# Nanobody interface on FliT

The target was the flagellar protein FliT from Rhodospirillales, possibly a single domain of it: MTNLAQVTESARDLRHKIRRGIEAAEKGDVIDLLPVQAEVDSLCAALAALPKDESDAVQSDVIGLVEELSTLSDKLNQGLVIIRNELKDLSERQRAVSAYGKAP

The starting binder was a nanobody (VHH): QVQLQESGGGLVQAGGSLRLSCAASGSFFWLSKMGWYRQAPGKQRELLASISPSGRTKYADSVKDRFTISRDNAKNTVYLQINSLKPEDTAVYYCNSESLAGGFTFRDYWGQGTQVTVSS

Backbone model:
């Protein structure tokens, strides 16, 4: 990734994938985010290698990408909180069943 | 990697104003969500204002009409204008950066704080 046009196209393509990820997270669908994570890392490295004037020219696309990444991160974290609460509830029910039964 | 340094605090009389500044180091300041917090002795740190990379602001209800957050990406600096100060505003004011650290991971970075003291 060595030029402005390629960075711009990559950022826009990645934004499309992230929006699909947000939609999937909202529906509770399972998606594989490992490829998206690697693409984000590659884009950040390519952006850091651009001259300042070219980096400035792509700013609005990259700002949009990062704000959408923040949204996806929030959606995924909300899912983790729900799962943690469900696991906590199951653990509490298991302890209650064991105490009530008092099986030697 | 982000380092933050606040300035502009001090002693001011009730009804007065201060402008707090936070200088950020790092190559991607323009991608960070910036925020101002304060912590009075014995109290929890509270969010006062935030500003997104695109410039969208949010304020705590307690300060909405008196405080204004802004950013200058050319200077890697975020500001908090604090007006109509009350003794209750006495606290250490902290700058915060929420920056992308990799993949979907965001990290919080904090300055050391600047003291604001409002006298009656």
């Amino acid at each position: 990734m060595t030029n402005l046009a390629q960075v711009t196209e990559s950022a826009r393509d990645l934004r499309h994938k992230i929006r699909r990820g947000i939609e999937a997270a909202e529906k509770g669908d399972v998606i594989d985010l490992l490829p998206v994570q690697a693409e984000v890392d590659s884009l950040c490295a390519a952006l850091a290698a651009l001259p300042k004037d070219e980096s400035d020219a792509v700013q609005s696309d990259v700002i949009g990408l990062v704000e959408e990444l923040s949204t996806l991160s929030d959606k995924l974290n909300q899912g983790l909180v729900i799962i943690r609460n469900e696991l906590k509830d199951l653990s509490e029910r298991q302890r209650a069943v064991s105490a009530y039964g008092k099986a030697p | 990697q982000v380092q933050l340094q606040e300035s502009g605090g001090g002693l001011v009389q009730a009804g007065g104003s201060l402008r707090l500044s936070c200088a950020a180091s790092g190559s991607f300041f323009w991608l960070s969500k910036m925020g101002w917090y304060r912590q009075a002795p014995g109290k929890q740190r509270e969010l006062l204002a935030s500003i997104s990379p695109s410039g969208r602001t949010k304020y705590a209800d307690s300060v909405k009409d008196r405080f204004t957050i802004s950013r200058d990406n050319a200077k890697n600096t975020v500001y908090l204008q604090i007006n109509s100060l009350k003794p209750e505003d006495t606290a250490v004011y902290y700058c915060n950066s929420e920056s992308l650290a990799g993949g979907f991971t965001f990290r919080d970075y904090w300055g050391q704080g600047t003291q604001v003291t409002v006298s009656s």

Both chains are numbered sequentially from their first residue as shown, so the nanobody numbers follow no antibody scheme. Every structure here is a model, and every effect on binding comes from a computed score of the interface, not from an experiment.

## The site

FliT proteins are known as chaperones in flagellar assembly. The modelled site lay on helices, where nonpolar side chains such as Leu47, Ile63, Val66 and Leu69 sat among polar and acidic ones, including Gln37, Asp41, Glu67 and Asp74.

In the starting design, CDR1 residues Phe28, Trp30 and Leu31 covered target residues from Leu47 to Val66. In CDR2, Pro53 rested on target Ile63 and Glu67, and Ser54 hydrogen-bonded to Glu67. CDR3 supplied Leu100, Gly103, Phe104 and Phe106, which reached target Asp41, Leu69 and Ser73, among others.

## CDR2 edge, CDR3 tip and CDR1 core

The first variant combined Ser52Arg in CDR2 with Gly102Glu in CDR3. Ser52 had only grazed target Glu67, and Gly102 had been similarly marginal to target Asp41. The pair underperformed the current lead by a wide margin in silico, so the starting design stayed in place. The model gave no reliable placement for either new residue. Glu102 may have suffered from like charge near Asp41, but the two effects could not be separated.

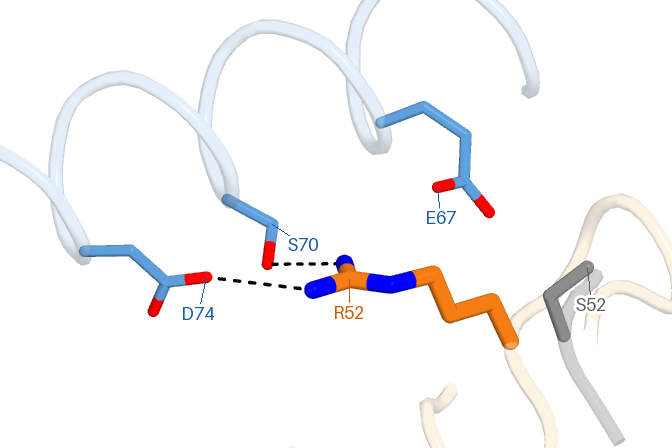
Close-up of Ser52Arg near target Glu67, Ser70 and Asp74, with the old side chain in gray, the new one in orange and the target's residues in blue. In every panel, a dashed line is a polar contact in that particular model; the text counts only contacts that most of the models share.

Next came Phe104Thr in CDR3. Phe104 had packed against target Leu33, Val36, Leu69 and Leu72, while its backbone hydrogen-bonded to Ser73. The variant outperformed its parent in silico and became the current lead. Thr104 touched target Val36, Gln37 and Leu69 and hydrogen-bonded to Gln37. A smaller side chain probably suited this spot better than the bulky aromatic ring.

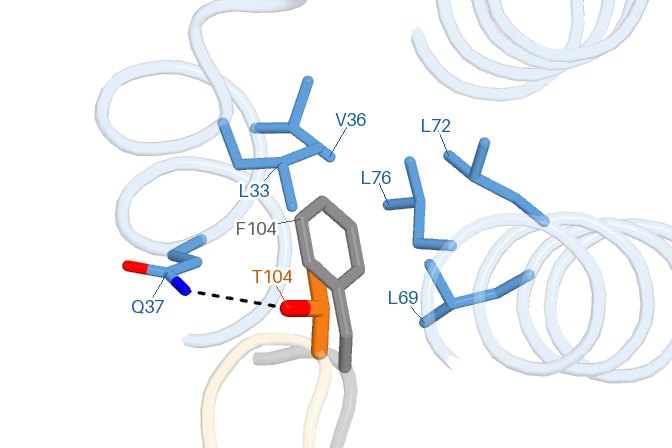
Close-up of Phe104Thr with target Leu33, Val36, Gln37, Leu69, Leu72 and Leu76.

Another variant paired Leu31Ile in CDR1 with Gly103Thr in CDR3. Leu31 had packed on target Val62, Ile63 and Val66, and the backbone of Gly103 had hydrogen-bonded to target Asp41. It was expected to be a much weaker binder, and the lead was kept. Neither new residue could be placed with confidence, so the contacts offered no explanation.

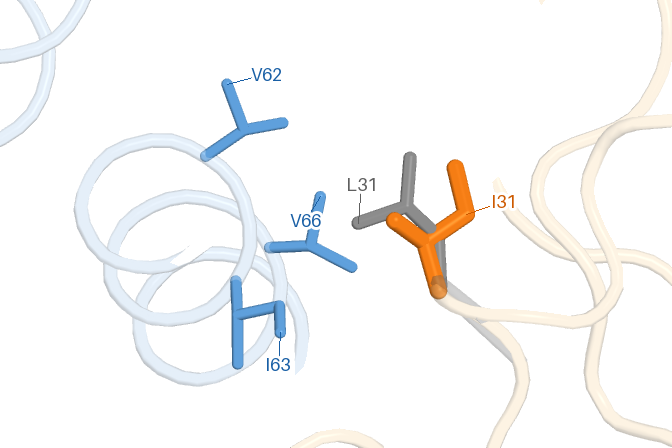
Close-up of Leu31Ile, laid onto the earlier design's pose, with target Val62, Ile63 and Val66.

## CDR1 aromatic, CDR2 proline and the Asp74 corner

Trp30Tyr in CDR1 was then joined with Glu98Arg in CDR3. Trp30 had covered target Leu47, Gln59, Val62 and Ile63, whereas Glu98 had sat close to target Asp74, an acid beside an acid. This variant outperformed the current lead in silico and replaced it. Tyr30 kept its packing on Gln59 and Ile63, while Arg98 hydrogen-bonded to target Ser70 and formed a salt bridge with Asp74. Swapping repulsion for attraction at Asp74 probably helped, though the share owed to Tyr30 remained unknown.

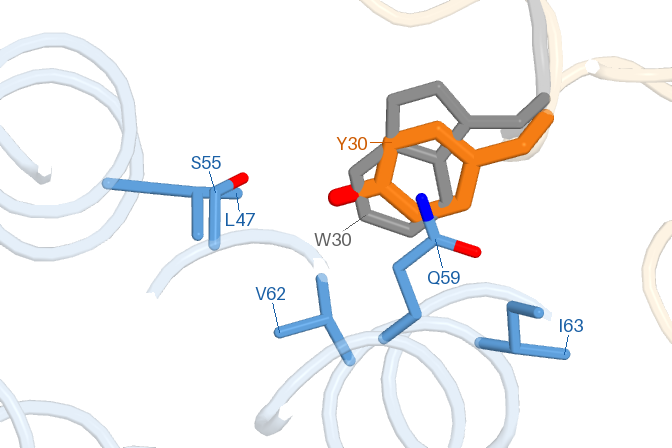
Close-up of Trp30Tyr with target Leu47, Ser55, Gln59, Val62 and Ile63.

Pro53Phe in CDR2 was tested together with Leu100Val in CDR3. Pro53 had rested on target Ile63 and Glu67, and Leu100 on target Leu69. The model expected far weaker binding, and the lead did not change. With no dependable position for either replacement, the cause stayed open.

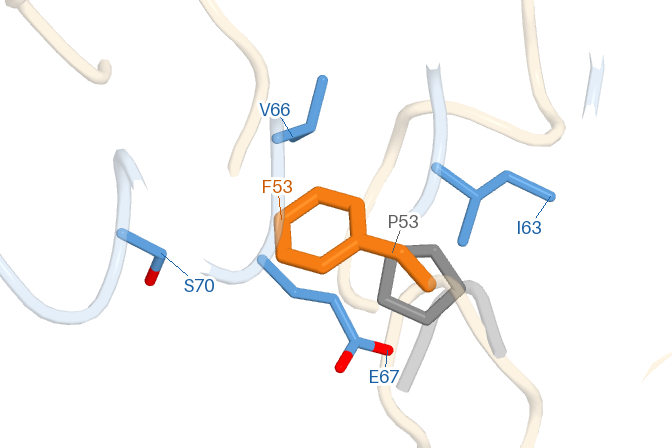
Close-up of Pro53Phe with target Ile63, Val66, Glu67 and Ser70.

A different replacement at the same proline, Pro53Leu, came with Gly102Arg, whose glycine still only skirted target Asp41. Again the variant fell far short of the current lead in silico and was dropped. Leu53 held on to target Ile63 and Glu67 and added Val66, while Arg102 remained marginal to Asp41. These contacts did not account for so large a predicted loss.

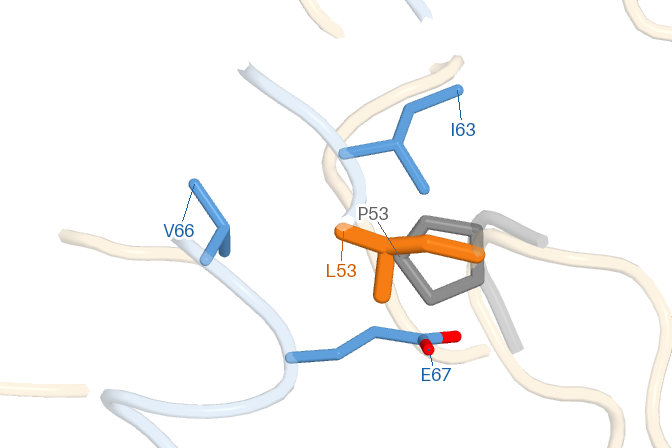
Close-up of Pro53Leu with target Ile63, Val66 and Glu67.

## CDR3 base and neighbouring loops

Arg107Lys changed a CDR3 residue that had no steady contact with the target. The variant scored level with the current lead, which was retained. Lys107 also had no steady contact, and the positive charge was conserved, so a neutral result was unsurprising.

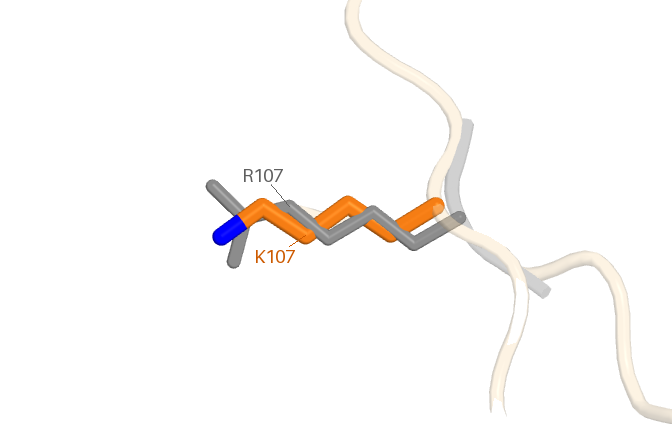
Close-up of Arg107Lys, where no target residue is close enough to be drawn.

Thr104Val followed in CDR3. In the lead, Thr104 packed on target Val36, Gln37 and Leu69 and hydrogen-bonded to Gln37. Predicted binding was essentially unchanged, and threonine stayed. Val104 kept the packing but not the hydrogen bond, which suggests that the bond added little beyond what a small nonpolar side chain could offer.

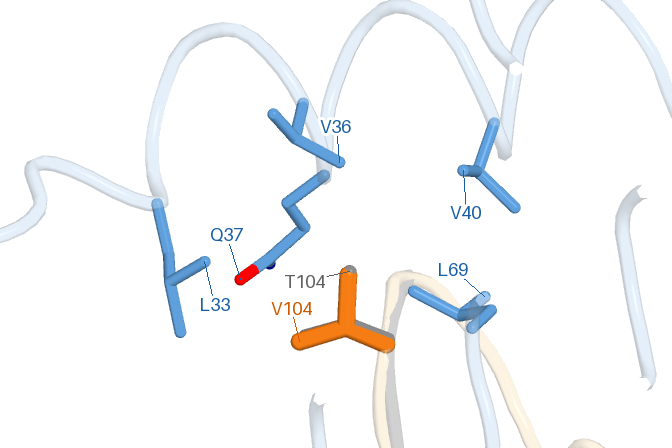
Close-up of Thr104Val with target Leu33, Val36, Gln37, Val40 and Leu69.

Tyr30Trp restored the original CDR1 residue and was combined with Phe106Gly in CDR3. Tyr30 had packed on target Gln59 and Ile63, and Phe106 on Val66, Leu69, Ser70 and Ser73. The variant was expected to be a far weaker binder and was not carried forward. No trustworthy arrangement emerged for either residue. Glycine cannot replace the nonpolar surface of phenylalanine, a plausible part of the loss, but the effect of Trp30 was not isolated.

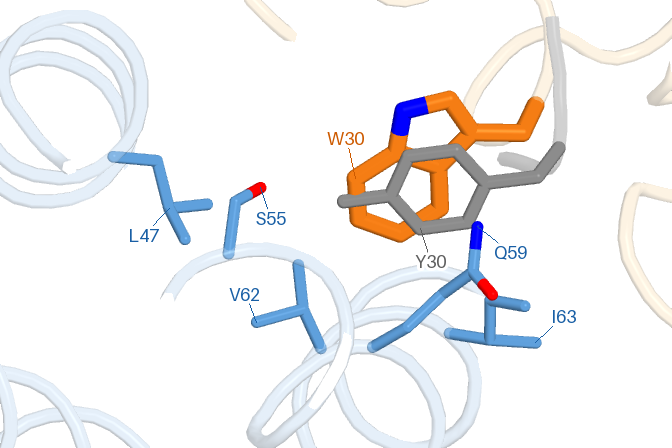
Close-up of Tyr30Trp with target Leu47, Ser55, Gln59, Val62 and Ile63.

## The Glu67 contact in CDR2

Ser52Asp was made alone. By this stage Ser52 hydrogen-bonded to target Glu67. The variant neither outperformed nor underperformed the current lead to any meaningful degree, and serine was kept. Asp52 lost the hydrogen bond and placed like charge near Glu67. A penalty might have been expected from that, and the contacts did not show why none was predicted.

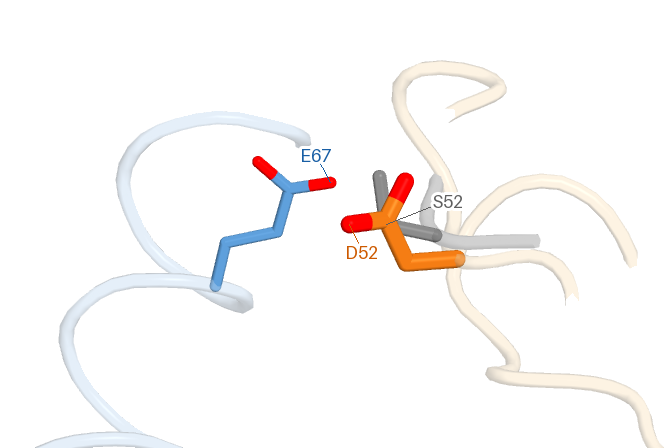
Close-up of Ser52Asp with target Glu67.

Ser54Tyr in CDR2 was joined with Arg98Gln in CDR3. Ser54 had hydrogen-bonded to target Glu67 through both backbone and side chain, and Arg98 had held Ser70 and Asp74. In silico the variant underperformed severely, leaving the lead unchanged. Tyr54 hydrogen-bonded to the backbone of target Ser60 and Gly64 and packed on Ser60, Ile63 and Glu67, but Gln98 made no steady contact. Elsewhere Phe28 gained target Cys44, while Ser52 lost its hydrogen bond to Glu67 and Pro53 its packing there. Neutral glutamine could not replace the salt bridge to Asp74, a likely contributor within the pair.

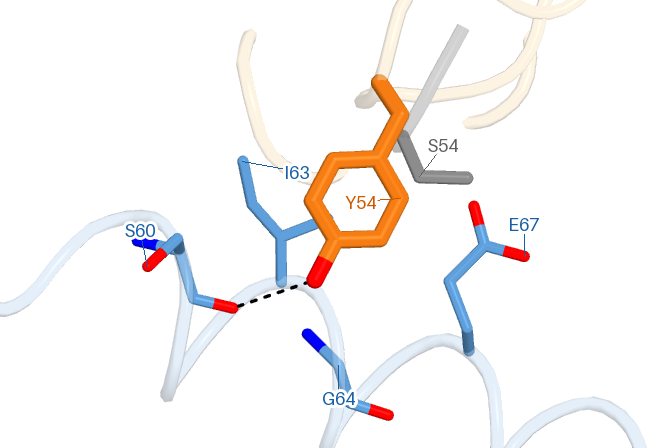
Close-up of Ser54Tyr with target Ser60, Ile63, Gly64 and Glu67.

## CDR1 against the nonpolar patch

Leu31Lys was a single replacement in CDR1, where Leu31 packed on target Val62, Ile63 and Val66. It was expected to be a weaker binder, and leucine was retained. Lys31 still lay on Val62 and Val66, and Tyr30 gained Val62, but Phe28 lost target Leu47 and Ala48, and Arg98 lost its hydrogen bond to Ser70. A charged side chain was probably a poor match for this nonpolar patch.

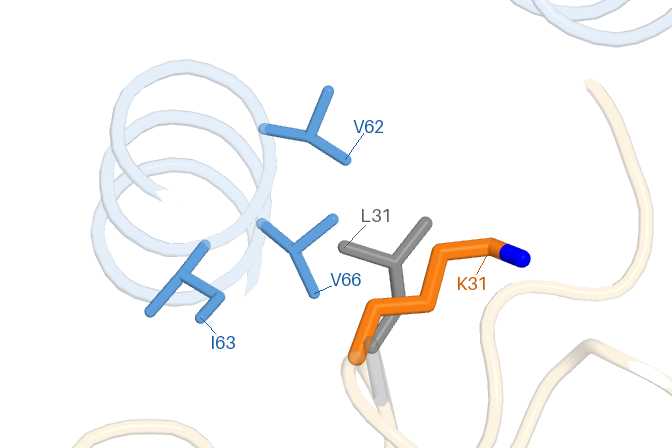
Close-up of Leu31Lys with target Val62, Ile63 and Val66.

The following variant carried Ser54Arg in CDR2 with Gly103Ser and Thr104Arg in CDR3. The old residues had hydrogen-bonded to target Glu67, Asp41 and Gln37 respectively, and Thr104 had also packed on Val36 and Leu69. It trailed the current lead by a large margin in silico and was set aside. None of the new residues had a credible placement, so the loss could not be assigned.

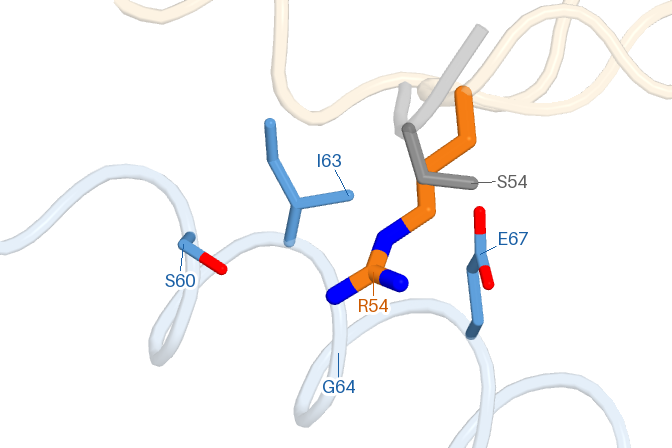
Close-up of Ser54Arg with target Ser60, Ile63, Gly64 and Glu67.

Tyr30Leu, Ser52Thr and Thr104Ala were then combined. Tyr30 had packed on target Gln59 and Ile63, Ser52 had hydrogen-bonded to Glu67, and Thr104 had engaged Val36, Gln37 and Leu69. Much weaker binding was predicted, and the lead stood. Leu30 kept only Gln59, Thr52 merely brushed Glu67, and Ala104 kept only Leu69. Phe28 also lost Leu47 and Ala48, and Arg98 lost Ser70. Shrinking the side chain at position 104 may have cost contact, but the three replacements remained entangled.

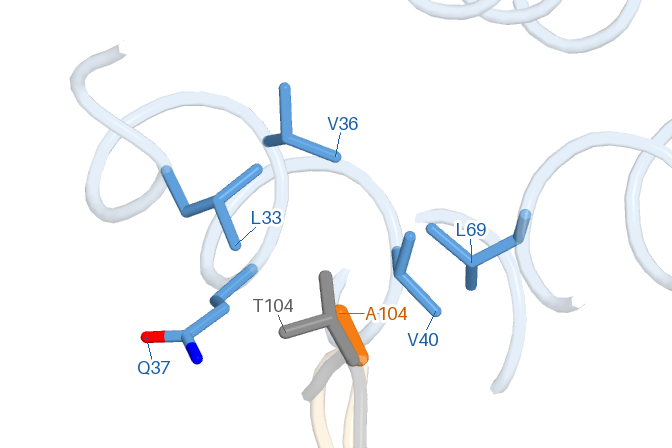
Close-up of Thr104Ala with target Leu33, Val36, Gln37, Val40 and Leu69.

Tyr30Asp tested position 30 alone, again starting from a tyrosine packed on target Gln59 and Ile63. The variant was expected to bind far more weakly, so tyrosine remained. Asp30 packed on and hydrogen-bonded to Gln59 but lost Ile63, and Phe28 came away from Leu47 and Ala48. A small charged side chain was likely a poor substitute for an aromatic one beside nonpolar residues.

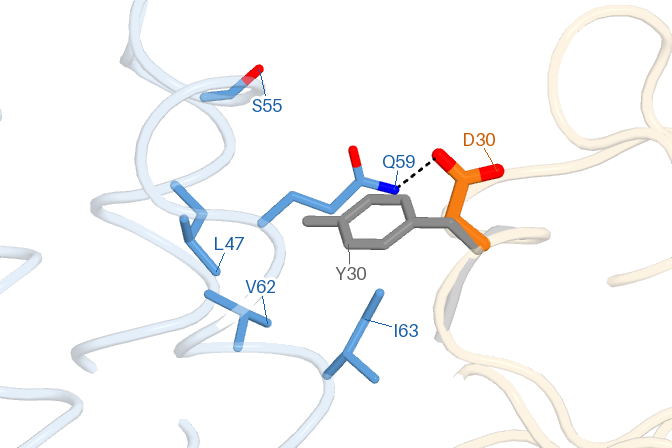
Close-up of Tyr30Asp with target Leu47, Ser55, Gln59, Val62 and Ile63.

## The CDR3 tip at Gln37 and Asp41

Gly103Thr was now made alone, at the glycine whose backbone hydrogen-bonded to target Asp41. It underperformed badly in silico, and glycine was kept. Thr103 packed on target Gln37 without the Asp41 hydrogen bond, while Arg98 lost its bond to Ser70 and Thr104 its bond to Gln37. The added side chain was probably too large for this tight position.

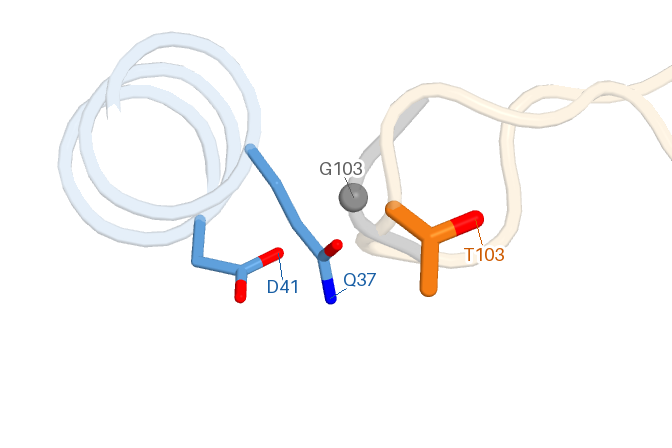
Close-up of Gly103Thr with target Gln37 and Asp41.

Ser32Asp in CDR1 was combined with Gly102Tyr and Thr105Leu in CDR3. Ser32 and Thr105 had made no steady target contact, and Gly102 had barely reached Asp41. The variant outperformed the current lead in silico and took its place. Tyr102 packed on target Asp41, and Leu105 on Leu33, Gln37, Val40 and Leu69, while Asp32 still touched nothing steadily. Gly103 and Thr104 gained backbone hydrogen bonds to Gln37, and Arg98 gained one to Ser73, although Thr104 gave up its side-chain bond to Gln37 and its packing on Val36 and Gln37. The new nonpolar contact from Leu105 was a likely contributor, but credit belonged to the set.

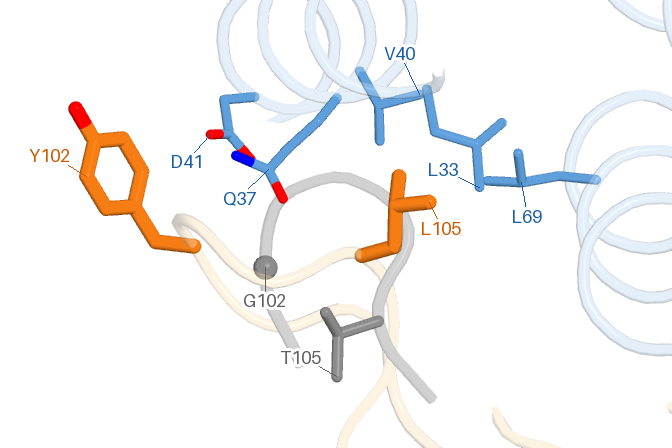
Close-up of Thr105Leu and Gly102Tyr with target Leu33, Gln37, Val40, Asp41 and Leu69.

Tyr30Phe, Pro53Gly and Thr104Gly were then introduced together. Tyr30 packed on target Gln59 and Ile63, Pro53 on Ile63 and Glu67, and the backbone of Thr104 hydrogen-bonded to Gln37. The result was a far weaker predicted binder, and the lead was unchanged. Phe30 preserved its predecessor's contacts, but Gly53 and Gly104 were left with marginal ones. Gly103 lost its backbone bonds to Gln37 and Asp41, and Leu105 lost Val40. Removing side chains at positions 53 and 104 probably weakened the loops' hold, with no single replacement isolated.

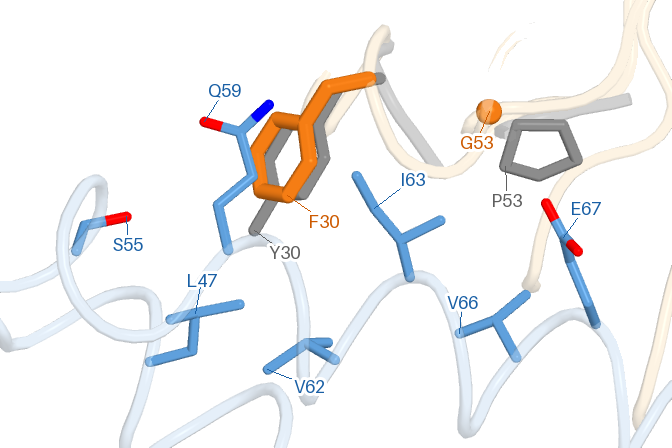
Close-up of Tyr30Phe and Pro53Gly with target Leu47, Ser55, Gln59, Val62, Ile63, Val66 and Glu67.

Pro53Met was paired with Gly103Ser. Pro53 again lay on target Ile63 and Glu67, and the backbone of Gly103 hydrogen-bonded to Gln37 and Asp41. The variant fell well behind the current lead in silico and was rejected. Met53 preserved the packing, and Ser103 kept the backbone bond to Gln37 but lost the one to Asp41. That loss may have mattered, though the pair left it unproven.

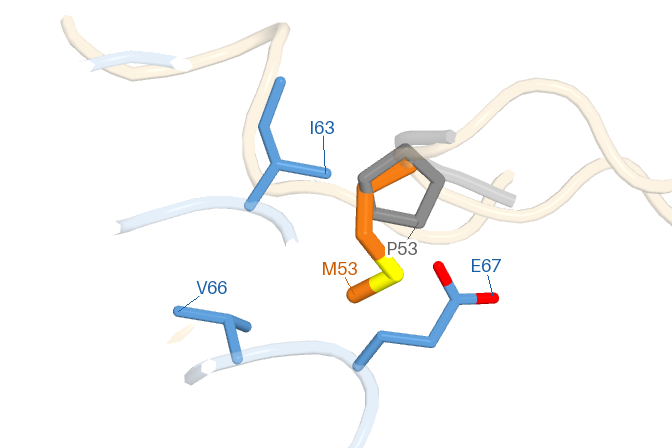
Close-up of Pro53Met with target Ile63, Val66 and Glu67.

## The final interface

The overall best design was the one that brought in Asp32, Tyr102 and Leu105, on top of Tyr30, Arg98 and Thr104. It was expected to be a far stronger binder than the starting nanobody, and its modelled interface was confident: QVQLQESGGGLVQAGGSLRLSCAASGSFFYLDKMGWYRQAPGKQRELLASISPSGRTKYADSVKDRFTISRDNAKNTVYLQINSLKPEDTAVYYCNSRSLAYGTLFRDYWGQGTQVTVSS

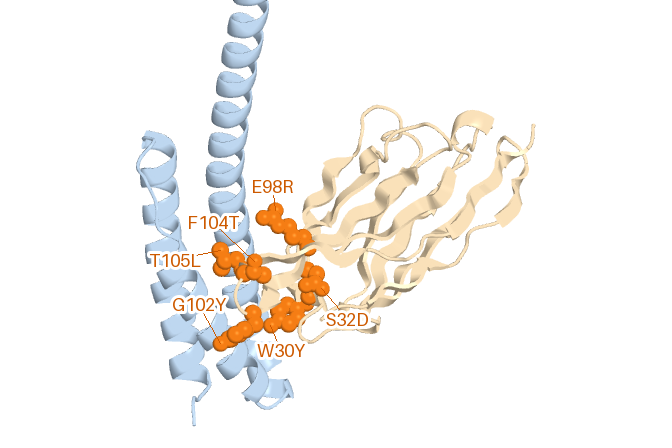
The whole final complex, with the target in pale blue, the binder in pale orange and the side chains that differ from the start as orange spheres.

## What this target wants from a binder

The predictions favored a nonpolar CDR1 surface against target Leu47, Ala48, Ile63 and Val66. Leu31 outperformed lysine there, and Tyr30 clearly outperformed aspartate. Whether tyrosine beats tryptophan or phenylalanine was never isolated.

Near target Glu67, they favored keeping Pro53 and the small, hydrogen-bonding Ser54, although every alternative at those positions was tested in combination. Position 52 tolerated aspartate. In the final model, Arg56 also formed a salt bridge with Glu67.

In CDR3, a positive charge at position 98 suited target Asp74, with the caveat that its replacements were never tested alone. Gly103 deserved the firmest protection, since threonine alone was predicted to be very costly. Position 104 favored a modest side chain, threonine or valine, over phenylalanine. Leu105 and Tyr102 arrived in a favorable set, with leucine meeting nonpolar Leu33, Val40 and Leu69. Phe106 spanned Val66 and Leu69 and was best left in place, though its loss was tested only alongside another change.

The main things to avoid were charge in the CDR1 patch, acid beside Asp74 and any side chain at position 103.